Mutating a minibinder against a DUF86 domain-containing protein

The target was a DUF86 domain-containing protein from an Acidobacteriota bacterium.

Target sequence: MKEHDDRFYLQHMRTCIANIEDDTSRGRAEFEQNRTERDAVMRNLQLLAESSMRLSDETRARFPDVEWRQMRKFRNVVVHDYTDIDYDVIWLIVSQHVPALKPQIERMLKEL

Starting binder sequence: MSREERRLIRRYLDALERLVRAIRRKEKPAADALFREAERLARRAIGALSDDRSLGRRLRRLGIRFEFGYGDDGSLEEFLRIIREFRAELR

Predicted structure:
Amino acid sequence: MKEHDDRFYLQHMRTCIANIEDDTSRGRAEFEQNRTERDAVMRNLQLLAESSMRLSDETRARFPDVEWRQMRKFRNVVVHDYTDIDYDVIWLIVSQHVPALKPQIERMLKEL
Amino acid sequence: MSREERRLIRRYLDALERLVRAIRRKEKPAADALFREAERLARRAIGALSDDRSLGRRLRRLGIRFEFGYGDDGSLEEFLRIIREFRAELR
């Protein structure tokens, strides 16, 4: 098969989410003042987004309730538009999008 | 800000308001279409604002807030308020 194992990419996404959670666990104020944490969070967001785009069309079709359009927008924002992102936008993604995505990744891993 | 730029921003804000209503009514096909329309209008409006980078940045952030934040408790009412405030600034 031309595509890599969807399970591998979902596991990588889960790892990226865990890393983001760890790096932001001290709250927004610490995140805004700690460049090393911000760089790590941005890298993990980019890896999460790119892994999500590697998931096969078959997997996407099996989970139509997942907001795949929003996932594509997420990837474009963090990978292609990241120079226009400020801390408010990154924190919105970290505090809203990533937590909403986490249970979907866990469900997909369970049901593949 | 030119009359054309103002018109484009208003069309974008109108699309966002329609989007809020579609989301509230749980009309997913309509909401999906309005997300695409709003994104197209945002690109046009932001592109036309090359001389006002502060306003262009605010429009870009508004679009991202819509994309990733509309699931929050009370967020739809907040978005309507933000749209209303933005309209007032265009007058």

All structures and all effects of mutations were inferred from computer predictions, and none was measured.

Step 1. In terms of predicted binding, E39D/E67S was a step backward from the current lead, the starting design, and was dropped. On helix 2, binder Glu39 had formed a salt bridge with target Lys73. On helix 3, binder Glu67 had paired with target Arg69, made a backbone hydrogen bond to Gln70 and rested against Gln70 and Lys73. The variant could not be placed reliably, perhaps because shorter side chains fell short of this basic patch.

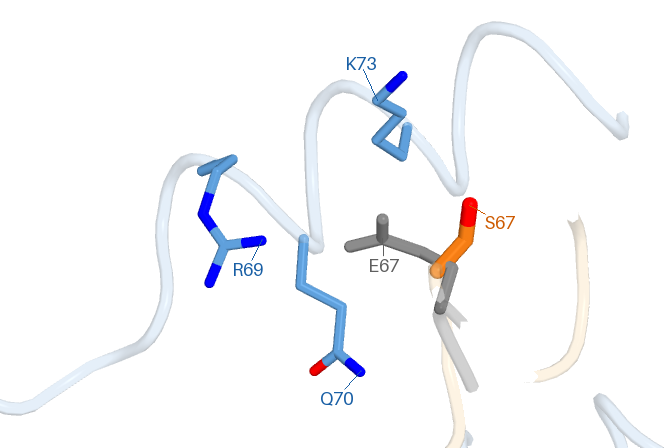
E67S beside target Arg69, Gln70 and Lys73, with the old side chain gray, the new one orange and target residues blue. Each close-up shows one of several predicted models, with close polar atoms joined by dashes; the description keeps to bonds found in a majority of the models.

Step 2. I'd call G63N/F68M a predicted loser for binding, and it was discarded. On helix 3, binder Gly63 had made no consistent contact, whereas Phe68 had nestled among target Gln70, Lys73, Phe74, Ile93 and His97. No dependable complex emerged. Flexible methionine may have filled that site less well than a flat ring, though the added bulk at 63 could also have mattered.

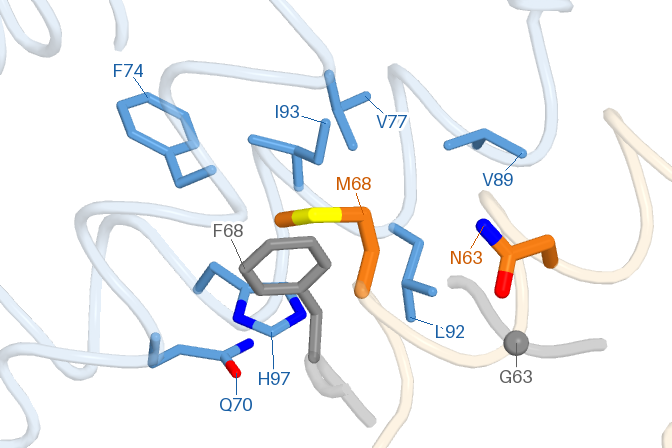
F68M and G63N with target residues including Phe74, Val77, Ile93 and His97.

Step 3. Variant R60N/E67S had lower predicted affinity than the current lead and was set aside. Binder Arg60, on helix 3, had lain against target Asp84, and serine again removed the binder's charge opposite target Arg69. The binding mode became uncertain. Sharing E67S with step 1 made that mutation a suspect without isolating it.

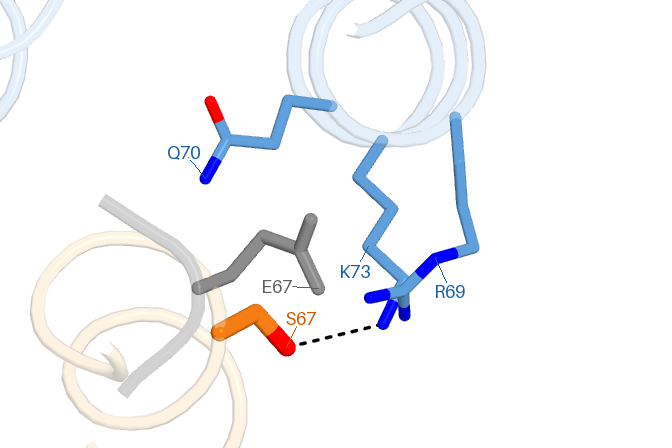
E67S with target Arg69, Gln70 and Lys73.

Step 4. With E39Q/E67D, predicted binding came out weaker than for the current lead, which stayed. Glutamine removed the charge facing target Lys73, while aspartate kept the charge facing target Arg69 on a shorter arm. No trustworthy arrangement was found, so either change might have loosened the hold on these basic residues.

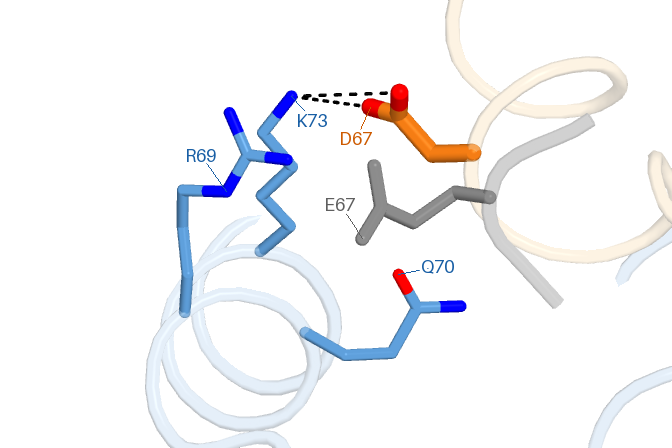
E67D with target Arg69, Gln70 and Lys73.

Step 5. For the binder carrying R61K/R65P, modelled association was disfavored relative to the current lead, and the pair was dropped. Binder Arg61 had formed a salt bridge with target Asp86, and binder Arg65 had touched target Leu92. The variant had no well-defined placement. Lysine preserved the charge, but proline lacks a backbone amide hydrogen and may have distorted helix 3, which carried most of the interface.

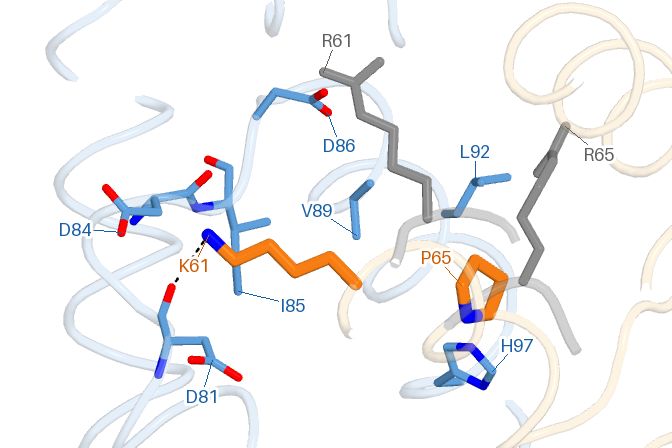
R61K and R65P with target residues including Asp84, Asp86, Val89 and Leu92.

Step 6. As to predicted binding, R60L/E67D was a setback from the current lead and was not kept. Leucine put a nonpolar group where binder Arg60 had met target Asp84, and aspartate again shortened the acid facing target Arg69. The complex was too uncertain to read new contacts from, and either mutation could have been responsible.

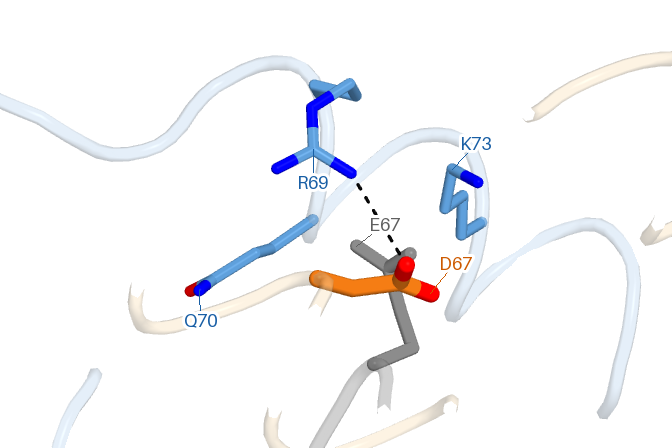
E67D alongside target Arg69, Gln70 and Lys73.

Step 7. I'd count R60V/R61Q as a loss for predicted binding, so the current lead stood. The pair removed the binder's positive charges beside target Asp84 and Asp86, and no reliable complex was obtained. Valine's poor fit to helices may have contributed, and it was unclear whether the charges themselves were needed.

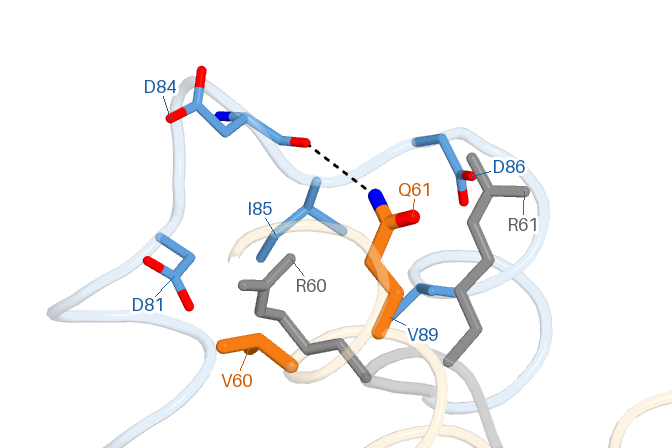
R61Q and R60V with target residues including Asp84, Ile85 and Asp86.

Step 8. Variant F35E/R65V showed a decrease in computed affinity from the current lead and was discarded. Binder Phe35, on helix 2, had leaned on target Arg69, and binder Arg65 on target Leu92. Glutamate could in principle have paired with Arg69, but the variant found no convincing position. Losing the ring or the long side chain at 65 may have cost useful contact surface.

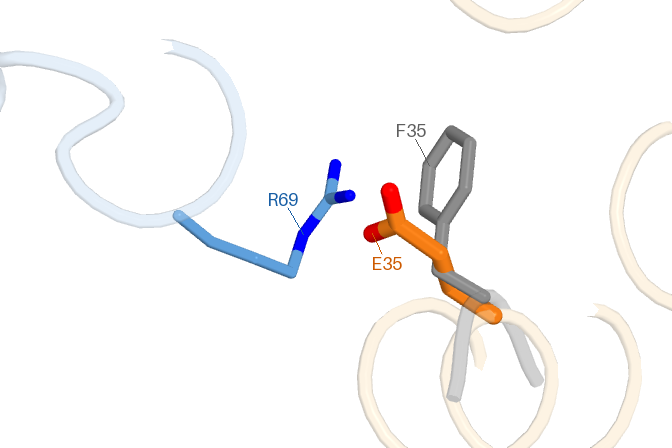
F35E, laid onto the earlier design's pose, with target Arg69.

Step 9. With F35Y/Y70Q, predicted binding came out about equal to that of the current lead, which was retained. Binder Tyr35 kept the ring against target Arg69 and added hydrogen bonds to Arg69 and Lys73. On helix 3, binder Tyr70 had only grazed target Glu67 and Gln70; its replacement touched target Gln96 and made a backbone hydrogen bond to it. Target Glu67 lost its salt bridge with binder Lys28, along with its unfavorable closeness to binder Asp32. The gains and losses may have cancelled.

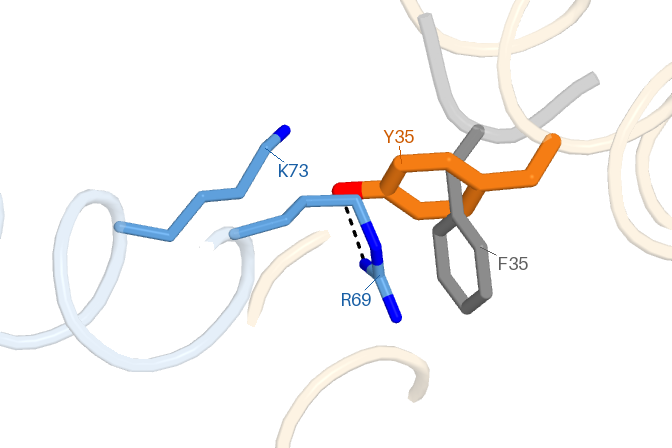
F35Y with target Arg69 and Lys73.

Step 10. For the binder carrying E67D/F68M, predicted association was less favorable than for the current lead, and the pair was dropped. It shortened the acid that had paired with target Arg69 and removed the ring beside target Phe74, Ile93 and His97. The binding mode was unresolved, as in earlier pairs containing either mutation.

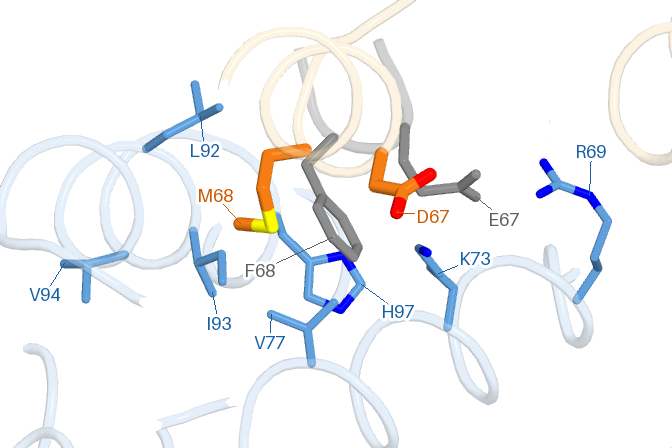
F68M and E67D, laid onto the earlier design's pose, with target residues including Arg69, Lys73, Ile93 and His97.

Step 11. In terms of computed binding, R60K/R65Y fell behind the current lead and was not adopted. Lysine kept a positive charge near target Asp84, while tyrosine put a rigid ring where binder Arg65 had met target Leu92. The ring may have fitted poorly, but without a dependable complex the cause remained open.

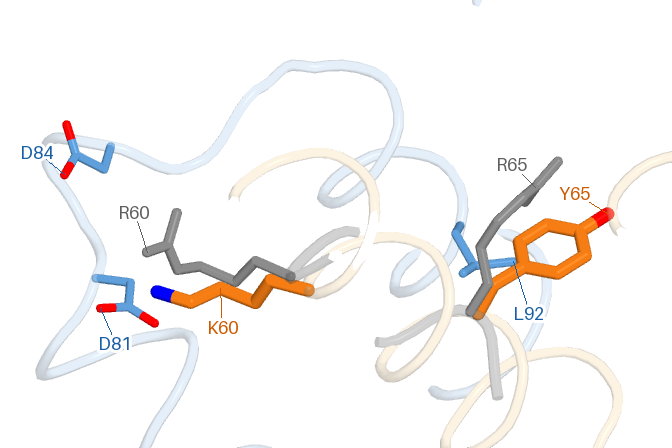
R65Y and R60K with target Asp81, Asp84 and Leu92.

Step 12. I'd call D32I/F68H a loser for modelled binding, and the current lead was unchanged. Isoleucine removed the like-charge pairing of binder Asp32, on helix 2, with target Glu67, yet the variant could not be positioned with confidence. Histidine, smaller and more polar than phenylalanine, may have suited the site around target Phe74 and Ile93 poorly.

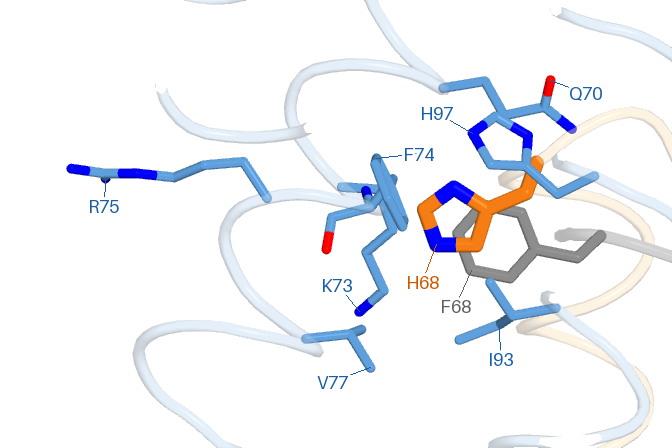
F68H, laid onto the earlier design's pose, with target residues including Phe74, Ile93 and His97.

Step 13. Variant E39P/I64W had reduced predicted affinity relative to the current lead and was set aside. Proline removed the acid paired with target Lys73 and risked kinking helix 2. Tryptophan may have been too large for the spot where binder Ile64, on helix 3, had met target Val77. No credible complex was available to distinguish these explanations.

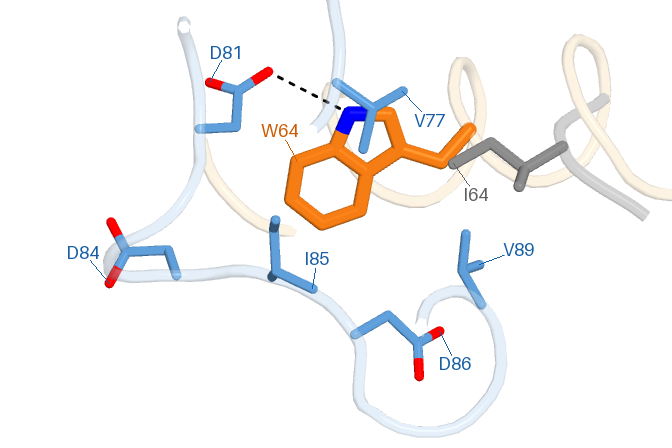
I64W with target residues including Val77, Ile85 and Val89.

Step 14. With R60V/R65A, expected binding was weaker than for the current lead, still the starting design, which stayed. Small nonpolar groups replaced the binder arginines that had touched target Asp84 and Leu92, and the placement became unreliable. Alanine suits helices, so at 65 lost reach was a likelier problem than a distorted backbone, though valine could also have been at fault.

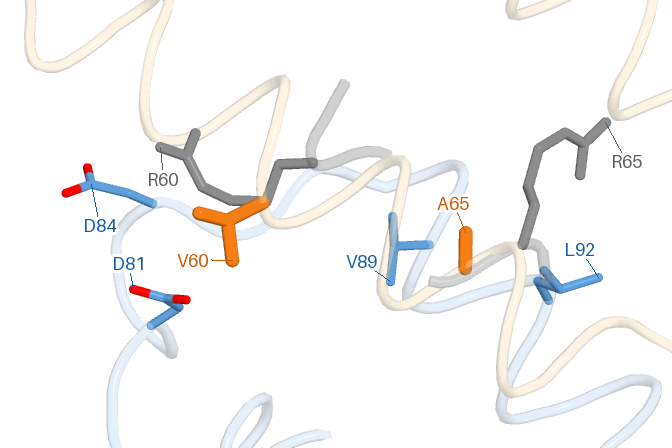
R65A and R60V with target Asp81, Asp84, Val89 and Leu92.

Step 15. For the binder carrying F35Y/R61N, predicted association was strongly favored over the current lead, and this variant took its place. Binder Tyr35 traded the contact with target Arg69 for a hydrogen bond to Lys73. Binder Asn61 gave up the salt bridge with target Asp86, but hydrogen-bonded to the backbone of Asp84 and Asp86 and sat against Ile85, Asp86 and Val89. Binder Arg57 took over the bridge to Asp86 and touched Asp84.

Target Arg69 switched partners from binder Glu67 to Glu39, and binder Lys28 and Asp32 left target Glu67. A short amide gripping exposed backbone plausibly seated helix 3 more closely. F35Y had been part of a neutral pair in step 9, which hinted at R61N, but neither was tested alone.

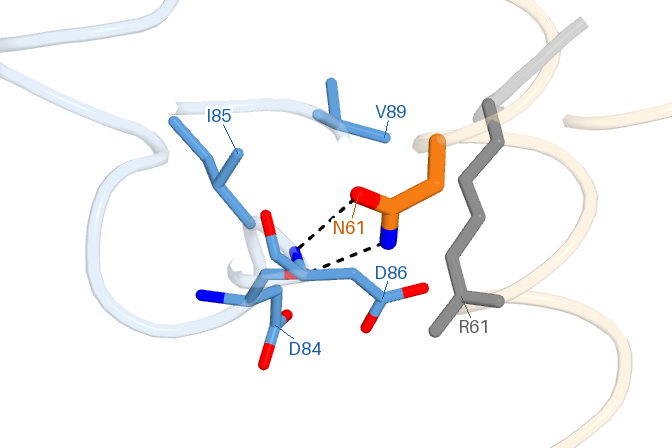
R61N with target Asp84, Ile85, Asp86 and Val89.

Step 16. In terms of predicted binding, Y35R/R60E was a large step backward from the current lead and was dropped. Binder Arg35 lost tyrosine's hydrogen bond to target Lys73 and brought a positive charge close to Arg69. Binder Arg60 had been salt-bridged to target Asp84 in the current lead, whereas Glu60 made no lasting contact.

Binder Glu67 regained target Arg69, and binder Phe68 added a backbone hydrogen bond to target His97. However, binder Glu39 lost target Lys73, and binder Arg57 and Asn61 lost their polar links to target Asp86. Placing like charges opposite both the basic and the acidic patch probably unsettled the interface.

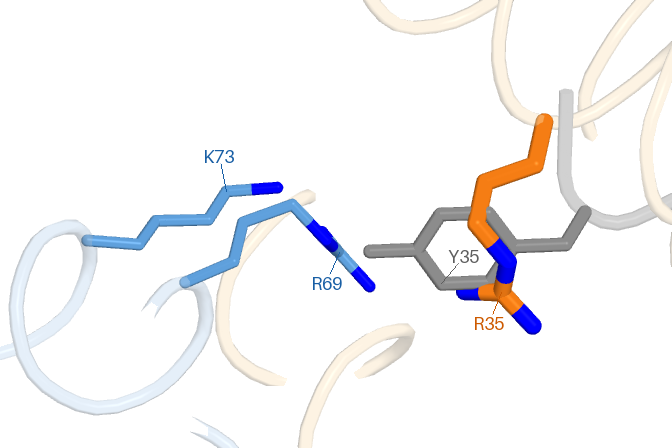
Y35R with target Arg69 and Lys73.

Step 17. I'd call R65I/E67Q a predicted loser for binding, and it was not carried forward. Binder Ile65 still touched target Val89 and Leu92, but lacked the salt bridge to Asp88 that Arg65 made in the current lead. Binder Gln67 kept the backbone hydrogen bond to target Gln70 and the contact with Lys73, but lost the salt bridge to that lysine. Binder Phe68 gained target Val77, while binder Ile64 lost target Ile85 and Ile93, and binder Glu39 lost target Arg69. Similar contacts without the charges apparently did not suffice.

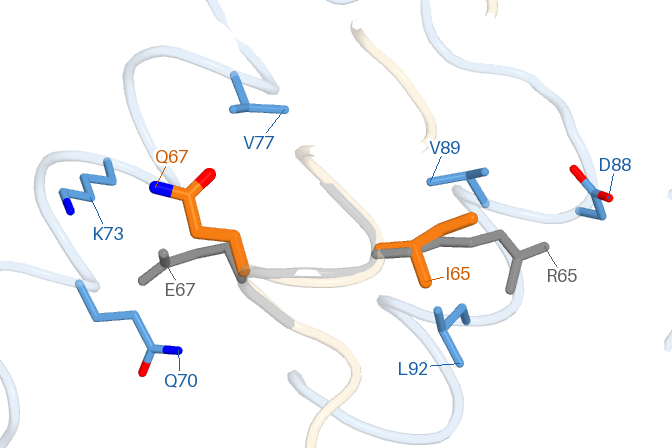
R65I and E67Q with target residues including Gln70, Lys73, Asp88, Val89 and Leu92.

Step 18. Variant R60N/Y70R had higher predicted affinity than the current lead and replaced it. Binder Tyr70 had only brushed target Gln96, whereas Arg70 formed a salt bridge with target Glu67. Binder Asn60 gave up the bridge to target Asp84 and merely skimmed Asp81. Binder Glu67 added a hydrogen bond to target Gln70, and binder Asp72, in a loop, reached target Gln96. Binder Glu39, Asn61 and Ile64 lost target Arg69, Val89 and Ile85, respectively.

The new charge pair was a plausible source of the gain, though it was not isolated. R60N had been part of a losing pair in step 3, so that loss may have reflected E67S or the earlier background.

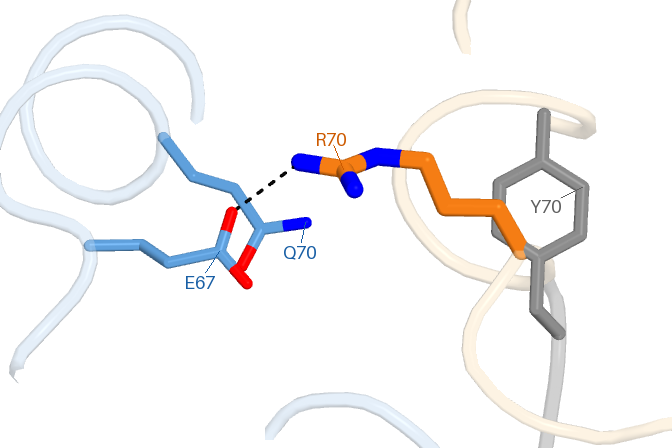
Y70R with target Glu67 and Gln70.

The best design overall carried F35Y/R60N/R61N/Y70R. It was predicted to bind far better than the starting design, with a confidently modelled interface.

Final binder sequence: MSREERRLIRRYLDALERLVRAIRRKEKPAADALYREAERLARRAIGALSDDRSLGRRLNNLGIRFEFGRGDDGSLEEFLRIIREFRAELR

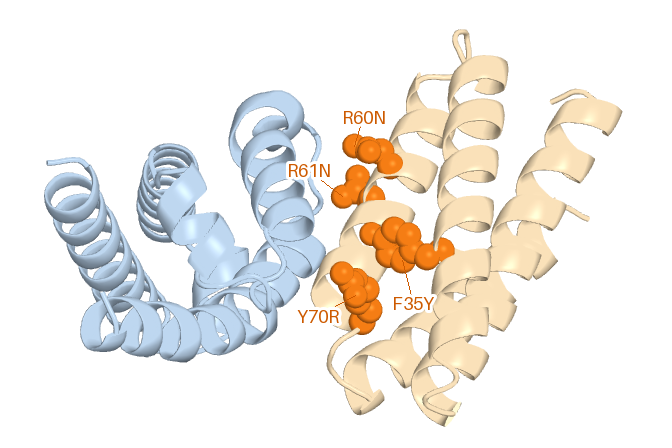
The whole final complex, with the target pale blue, the binder pale orange and side chains that differ from the start as orange spheres.

Because mutations came in pairs, the preferences of single positions remained inferences. At the center, the predictions favored phenylalanine at binder position 68, against target Phe74, Ile93 and His97, and a medium-sized hydrophobic residue at 64, against target Val77 and Val89. Around target Lys73, they favored tyrosine at 35 as a hydrogen-bond partner and full-length glutamates at 39 and 67.

Along the target's acidic stretch, they favored asparagine at 61 for the backbone of Asp84 and Asp86, arginine at 57 for Asp86, and arginine at 65 to reach Asp88 while covering Val89 and Leu92. Arginine at 70 suited target Glu67, and position 60 did not need a charge in the final design. The predictions argued against proline within the helices, shortened or neutralized acids at 39 and 67, tryptophan at 64, methionine or histidine at 68, and like charges facing target Arg69 or Asp84.